The target was large ribosomal subunit protein bL25 (rplY) of Marinomonas sp., or a domain of it: MSLSINAVARTQEGKGASRRLRNEGLVPAVIYGGETAPVSISFKDNELLKAVGTPGFLTGLVEVTVEGKTEQVLVKALQRHPSTGAVMHMDLQRAQADKAITTRVPLSFINAAQSEGVSKQGGRLTVESKLAEVRCLPANLPEVLTVDVIKGQLDQIFHLSDVILPEGVELVSLLKGEDHDQPIARIGKSKR

The starting binder was an antibody Fv: VH: QVQLVQSGAEVKKPGASVKLSCKASGYTFTDYYINWVRQAPGKGLEWIARINPNSGGTYYNEKFKGRATLTADKSTSTAYMQLSSLRSEDTAVYFCARDTYYYDSSGYDEYFDYWGQGTTVTVSS VL: DIVMTQSPSSLSASVGDRVTITCKASQSISSYVAWYQQKPGKAPKALIYAASSLQSGVPDRFTGSGSGTDFTLTISSLQPEDFADYFCQQSYSTPYTFGGGTKVEIK

Computed backbone of the complex, before any changes:
Amino acid sequence: MSLSINAVARTQEGKGASRRLRNEGLVPAVIYGGETAPVSISFKDNELLKAVGTPGFLTGLVEVTVEGKTEQVLVKALQRHPSTGAVMHMDLQRAQADKAITTRVPLSFINAAQSEGVSKQGGRLTVESKLAEVRCLPANLPEVLTVDVIKGQLDQIFHLSDVILPEGVELVSLLKGEDHDQPIARIGKSKR
Amino acid sequence: QVQLVQSGAEVKKPGASVKLSCKASGYTFTDYYINWVRQAPGKGLEWIARINPNSGGTYYNEKFKGRATLTADKSTSTAYMQLSSLRSEDTAVYFCARDTYYYDSSGYDEYFDYWGQGTTVTVSS
Amino acid sequence: DIVMTQSPSSLSASVGDRVTITCKASQSISSYVAWYQQKPGKAPKALIYAASSLQSGVPDRFTGSGSGTDFTLTISSLQPEDFADYFCQQSYSTPYTFGGGTKVEIK
């Protein structure tokens, strides 16, 4: 993906400076990671809004141009206003297409209601982990990881090894061995 | 107060085996992994293996797989490491260390919070 | 295996000095770093875990920072009891590996 966006460098940091930037139609962000020091930047709100709406911007490599110099980054975090949904701040991690990254990805548990444990045995799915840490090349970074619990029984515990992994994606916890296969959800007795 | 008390120094000839012990006290032995780490004279630290004292499950550094064997005795709260086919390069101080990992812990706050005093193993002809 | 390259290998400093020790991982390891202090003839003692979290009972003059590949241990005001060897350790993947160490000598 060759998505790109322009930014301007900033030297003003902190809560007051960030509020002032946003009042001027700018969204503060930070580029960090790799072999260089963190860089504070800002985006024009209208340009960022358009970019965030573009497929692949939040899930793939993005080129950010700051004062004529380009950096390849991934959107690591995005802070939104709780009532308006406007982007308030972005954290950008430097990435190279040929070097693996480590980041947290949301888990999606599907088919719980259709499982025997929930539909016939009086169970309820309790999610214990909403995120899983993955290692992959930037191009392979999934937006979400799926756990299919359709075959779940009452009292069943689901673990990291039950996560459906796309090609090129590894769970970081399992890089330490199978004894780090932590639980992520369970079907237990429903509580009112 | 957490304590790990290790067995005394050993002198061995090449090709022999050694079995080291690590007695834990001051905490529930089966709740924490025990790791073994060695330090050759004037050198850095090298991780050998870990054991889950509750299940007996082990995980070995490939460098030591086949030579190192970890066991644990729940009744005495003691972890053991046997190292076979000793070579002069195995001369080191061997430490046991408690791992902060337990089943529900986050991954990156795992580290070795308490260490035994170390056991010196000397392998010489 | 992940290589932890630690620098400097030794340094001399006076009481009250700010001391900085760095570790560079051969690949991105997020925040899976701990720092240990080891005095001659003794076992290592944990100082920092998760790159920046202070172990209980460790003075707050010790701080850790970093994420990804570059990590730093800082002693803000060196004390006489701080002369020792210092090691970083990654817990991202097995085998767990340590930096080569930094010997801190007090003048």

Numbering ran sequentially along each chain. Binder residues are marked HC (heavy chain) or LC (light chain), and unmarked residues are the target's. All structures and outcomes were computed rather than measured.

The site comprised strand residues Thr102, Glu133 and Arg135 and a helix and loop running from Val172 to Pro183. The LC initially covered the strands and helix, while the HC met the loop and formed salt bridges from HC Arg50 to Asp179 and from HC Glu110 to Lys176.

In trial 1, following substitution of HC serine 106 to glutamate, HC aspartate 109 to serine and LC serine 93 to aspartate, the Fv was predicted to bind far less tightly. Of the original residues, only LC Ser93 had made a steady contact, against Leu175. The variant could not be placed reliably, leaving the cause unresolved.

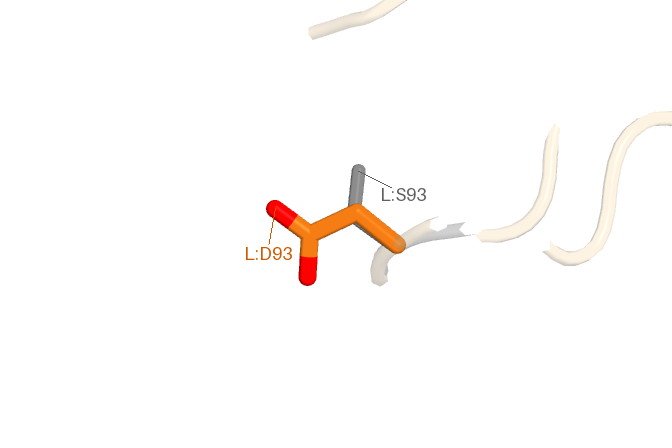
LC serine 93 to aspartate, with the old binder overlaid on the new pose, the old side chain gray and the new orange; target residues, blue elsewhere, were too distant to draw. In every panel, a dashed line is a polar contact in that particular model; the text follows the consensus of the predictions, so the two can differ.

In trial 2, HC tyrosine 59 to aspartate amounted to a large loss for predicted binding. The ring had rested against Gly177, and no dependable binding mode emerged without it. Lost packing, or an added negative charge near Glu178 and Asp179, may have been responsible.

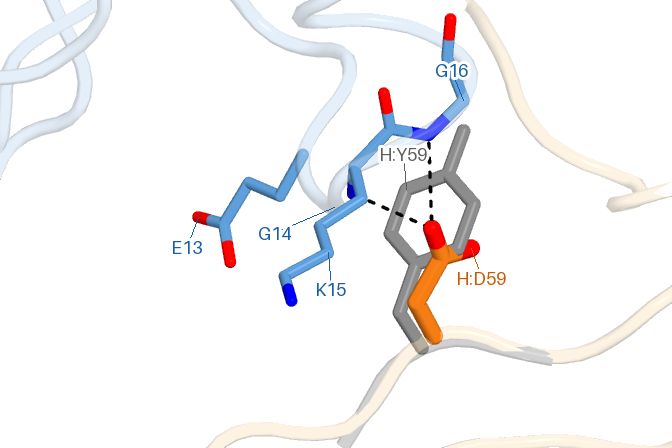
HC tyrosine 59 to aspartate, with the old binder overlaid on the new pose, beside target Glu13, Gly14, Lys15 and Gly16.

Once LC serine 28 to aspartate and LC serine 93 to aspartate were introduced in trial 3, the modelled interaction was about as strong as in the running best. LC Asp28 hydrogen-bonded to the backbone of Thr102, a residue the serine had only grazed. LC Asp93 kept the Leu175 contact and added a salt bridge to Arg135. LC Thr94 lost its contacts with Leu175 and Lys176, possibly offsetting these gains, and neither substitution was kept.

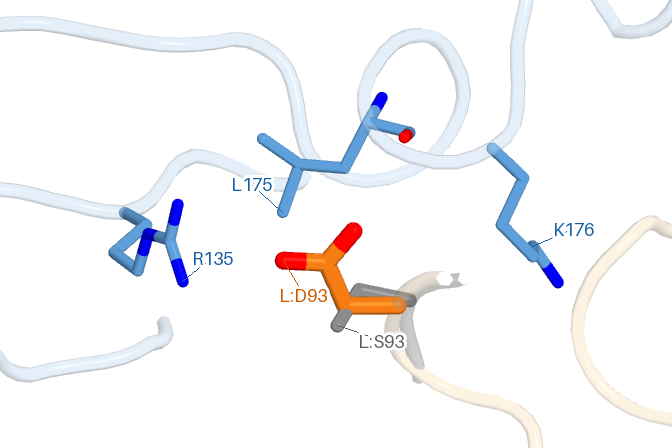
LC serine 93 to aspartate, with target Arg135, Leu175 and Lys176.

Trial 4 comprised LC serine 28 to aspartate, LC serine 30 to threonine and LC serine 31 to aspartate. Predicted affinity worsened. LC Asp28 hydrogen-bonded to Gln93, and LC position 31 still made no steady contact. LC Thr30 lay against Thr102 but lacked the serine's hydrogen bond to Glu133, one plausible cost. The starting design remained the running best.

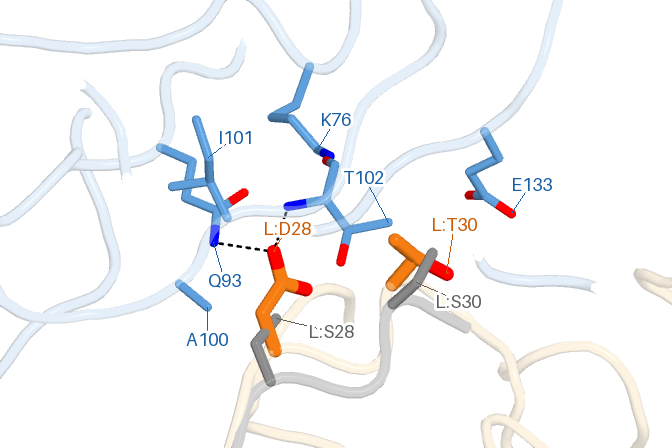
LC serine 30 to threonine and serine 28 to aspartate, with target residues including Gln93, Thr102 and Glu133.

Following LC serine 28 to aspartate, LC serine 93 to asparagine and LC threonine 94 to leucine in trial 5, the Fv was expected to bind slightly more tightly and became the running best. LC Asp28 now hydrogen-bonded to both Gln93 and Thr102. LC Asn93 stayed against Leu175, while LC Leu94 touched Lys176 but lost the backbone bond to Leu175. HC Tyr33 and HC Tyr59 gained hydrogen bonds to Asp179 and the Glu178 backbone, respectively. No single substitution could be credited.

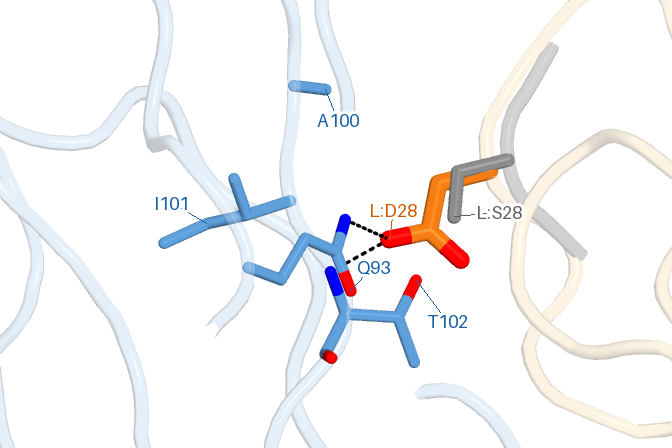
LC serine 28 to aspartate, with target Gln93, Ala100, Ile101 and Thr102.

In trial 6, HC glycine 57 to arginine, HC tyrosine 102 to threonine and HC aspartate 109 to proline made little difference to predicted binding and were dropped. None of these positions had steadily touched the target. Only HC Arg57 now did, through a salt bridge to Glu178, while hydrogen bonds elsewhere were both gained and lost.

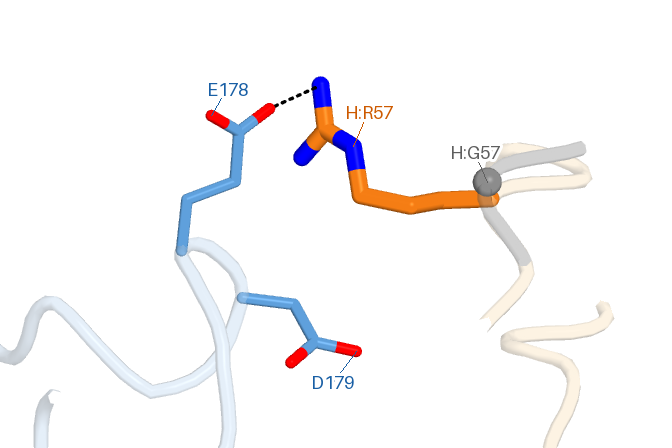
HC glycine 57 to arginine, with target Glu178 and Asp179.

Once HC tyrosine 33 to arginine and LC tyrosine 32 to asparagine were made in trial 7, the modelled interaction was severely undermined, with no reliable placement. HC Tyr33 had engaged Asp179 and His180, and LC Tyr32 had engaged Glu133 and Val172. Each combined ring packing with hydrogen bonding, which the replacements probably could not reproduce, although their effects were not separated.

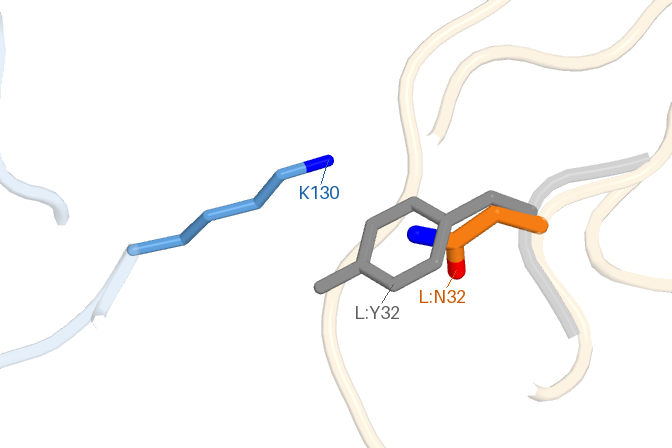
LC tyrosine 32 to asparagine, with the old binder overlaid on the new pose, beside target Lys130.

Trial 8 paired HC tyrosine 102 to threonine with LC leucine 94 to threonine. Computed affinity worsened. HC Thr102 only brushed Gln182, and LC Thr94 touched Lys176 as leucine had, without recovering the Leu175 backbone bond. These local contacts did not explain the decline, though the hydrogen bonds acquired by the HC in trial 5 disappeared.

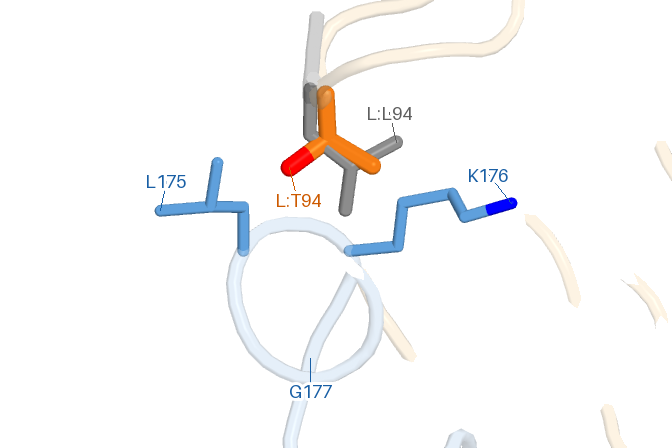
LC leucine 94 to threonine, with target Leu175, Lys176 and Gly177.

In trial 9, following HC aspartate 31 to lysine, HC tyrosine 101 to tryptophan, HC serine 105 to proline, LC asparagine 93 to glutamate and LC leucine 94 to threonine, the Fv was predicted to bind more tightly. All five were carried forward. The larger ring of HC Trp101 spanned His180 and Gln182, whereas tyrosine had reached only His180. HC Pro105 exchanged a backbone bond to Gln182 for packing against Pro183, and HC position 31 remained without steady contact. LC Glu93 paired with the positive Arg135 while still touching Leu175, and this time LC Thr94 made two hydrogen bonds to the Leu175 backbone. Individual contributions were not isolated.

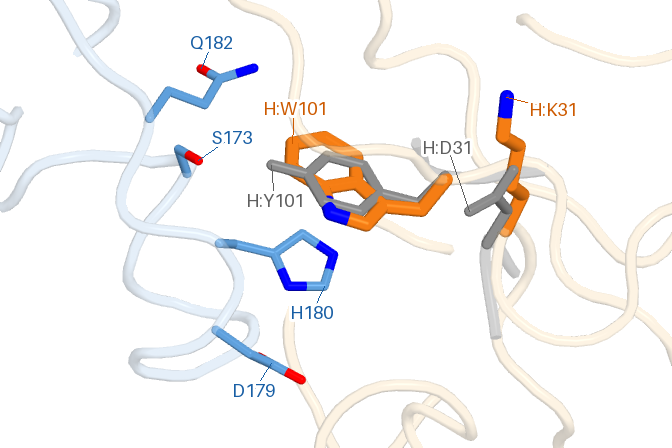
HC tyrosine 101 to tryptophan and aspartate 31 to lysine, with target Ser173, Asp179, His180 and Gln182.

In trial 10, HC aspartate 109 to proline with LC serine 31 to asparagine appeared neutral for predicted binding and was not retained. Neither position made a lasting target contact before or after.

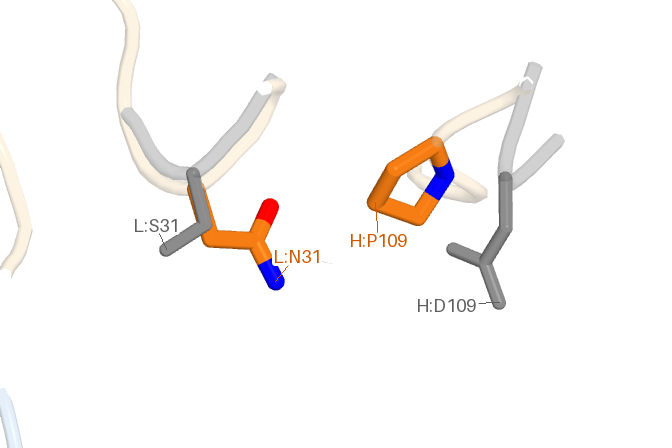
HC aspartate 109 to proline and LC serine 31 to asparagine, with no target residue near enough to draw.

Once HC tyrosine 102 to threonine was made alone in trial 11, the modelled interaction was roughly preserved, and the running best stood. Neither side chain steadily engaged the target, which probably explained the tolerance.

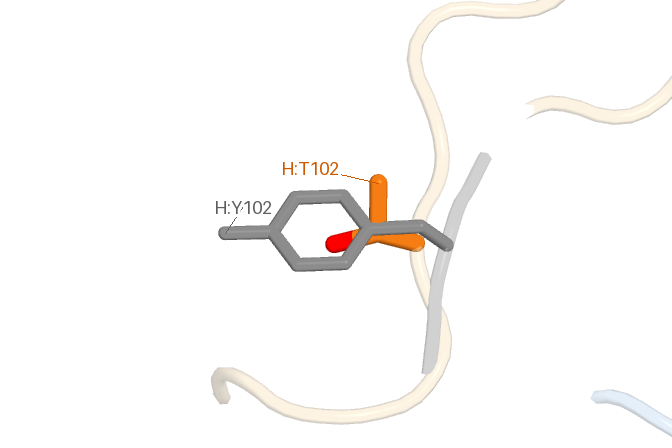
HC tyrosine 102 to threonine, with no target residue near enough to draw.

Trial 12 changed LC serine 30 to arginine. Predicted affinity fell. Arginine formed a salt bridge with Glu133 but gave up the serine's packing against Thr102. Together with trial 4, this suggested that a very small side chain suited the position.

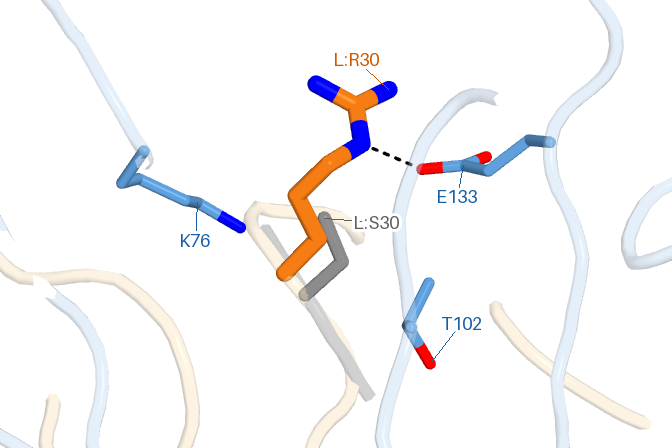
LC serine 30 to arginine, with target Lys76, Thr102 and Glu133.

Following HC tyrosine 102 to threonine and HC tyrosine 111 to tryptophan in trial 13, the Fv was expected to bind slightly more tightly and became the running best. HC Thr102 grazed Gln182, which also gained contacts from HC Gly107 and HC Tyr108. Because the threonine alone had been neutral, the benefit probably required HC Trp111. Its effect was presumably indirect, since neither aromatic residue there steadily touched the target.

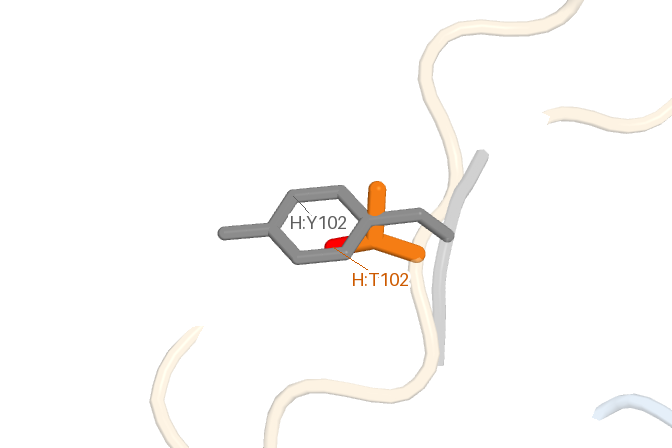
HC tyrosine 102 to threonine, with no target residue within drawing range.

In trial 14, LC aspartate 28 to threonine with LC serine 91 to arginine represented a large loss for predicted binding, and no trustworthy complex was obtained. LC Asp28 had hydrogen-bonded to Gln93 and Thr102, and the LC Ser91 backbone to Lys176. Losing the former bonds, or placing a bulky cation beside that lysine, may have contributed.

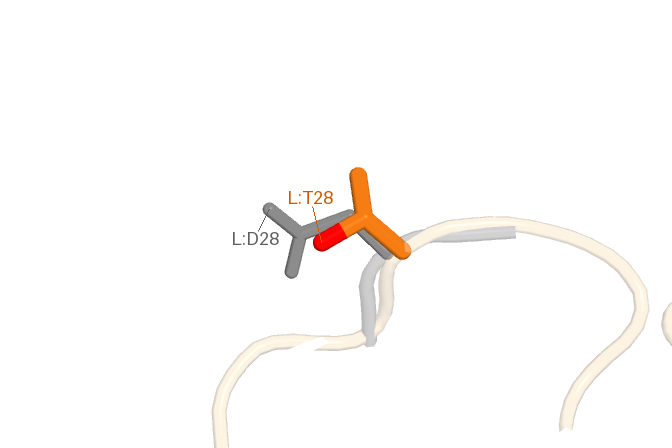
LC aspartate 28 to threonine, with the old binder overlaid on the new pose and no target residue within drawing range.

Once HC glycine 57 to lysine and HC aspartate 109 to proline were made in trial 15, the modelled interaction was slightly weakened. HC Lys57 gained a salt bridge to Glu178. HC Pro109 made no steady contact, but HC Asp104, HC Gly107 and HC Tyr108 lost contacts with Gln182, perhaps because their loop shifted.

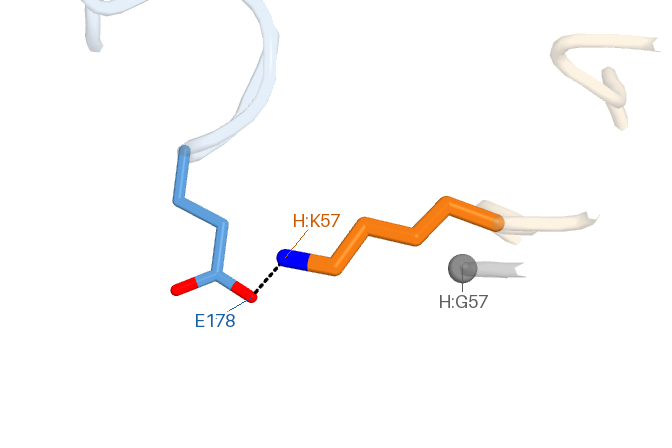
HC glycine 57 to lysine, with target Glu178.

The best design overall came from trial 13: VH: QVQLVQSGAEVKKPGASVKLSCKASGYTFTKYYINWVRQAPGKGLEWIARINPNSGGTYYNEKFKGRATLTADKSTSTAYMQLSSLRSEDTAVYFCARDTWTYDPSGYDEWFDYWGQGTTVTVSS VL: DIVMTQSPSSLSASVGDRVTITCKASQDISSYVAWYQQKPGKAPKALIYAASSLQSGVPDRFTGSGSGTDFTLTISSLQPEDFADYFCQQSYETPYTFGGGTKVEIK

It carried HC Lys31, Trp101, Thr102, Pro105 and Trp111, together with LC Asp28 and Glu93. Its predicted binding was far better than that of the starting design, and its interface was modelled with moderate confidence.

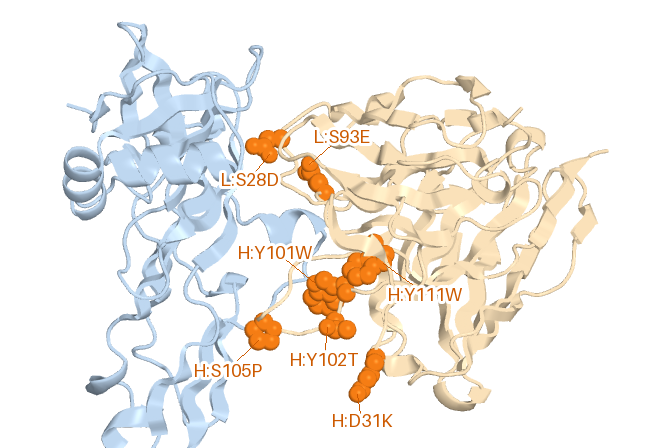
The final complex, with the target pale blue, the binder pale orange and side chains differing from the start as orange spheres.

Overall, the predictions favored aromatic residues against the target's loop (HC Tyr33, Tyr59 and Trp101) and strands (LC Tyr32 and Tyr92). Favored designs kept the charge pairs of HC Arg50 with Asp179 and HC Glu110 with Lys176, and the best also paired LC Glu93 with Arg135. In that design LC Asp28 hydrogen-bonded to Gln93 and Thr102, LC Thr94 held the Leu175 backbone, and LC positions 30 and 91 remained small serines. The predictions disfavored aspartate at HC 59, arginine at LC 30, and the joint replacement of HC Tyr33 and LC Tyr32 or of LC Asp28 and LC Ser91. New salt bridges to Glu133 or Glu178, which came with the loss of other contacts, brought no predicted benefit.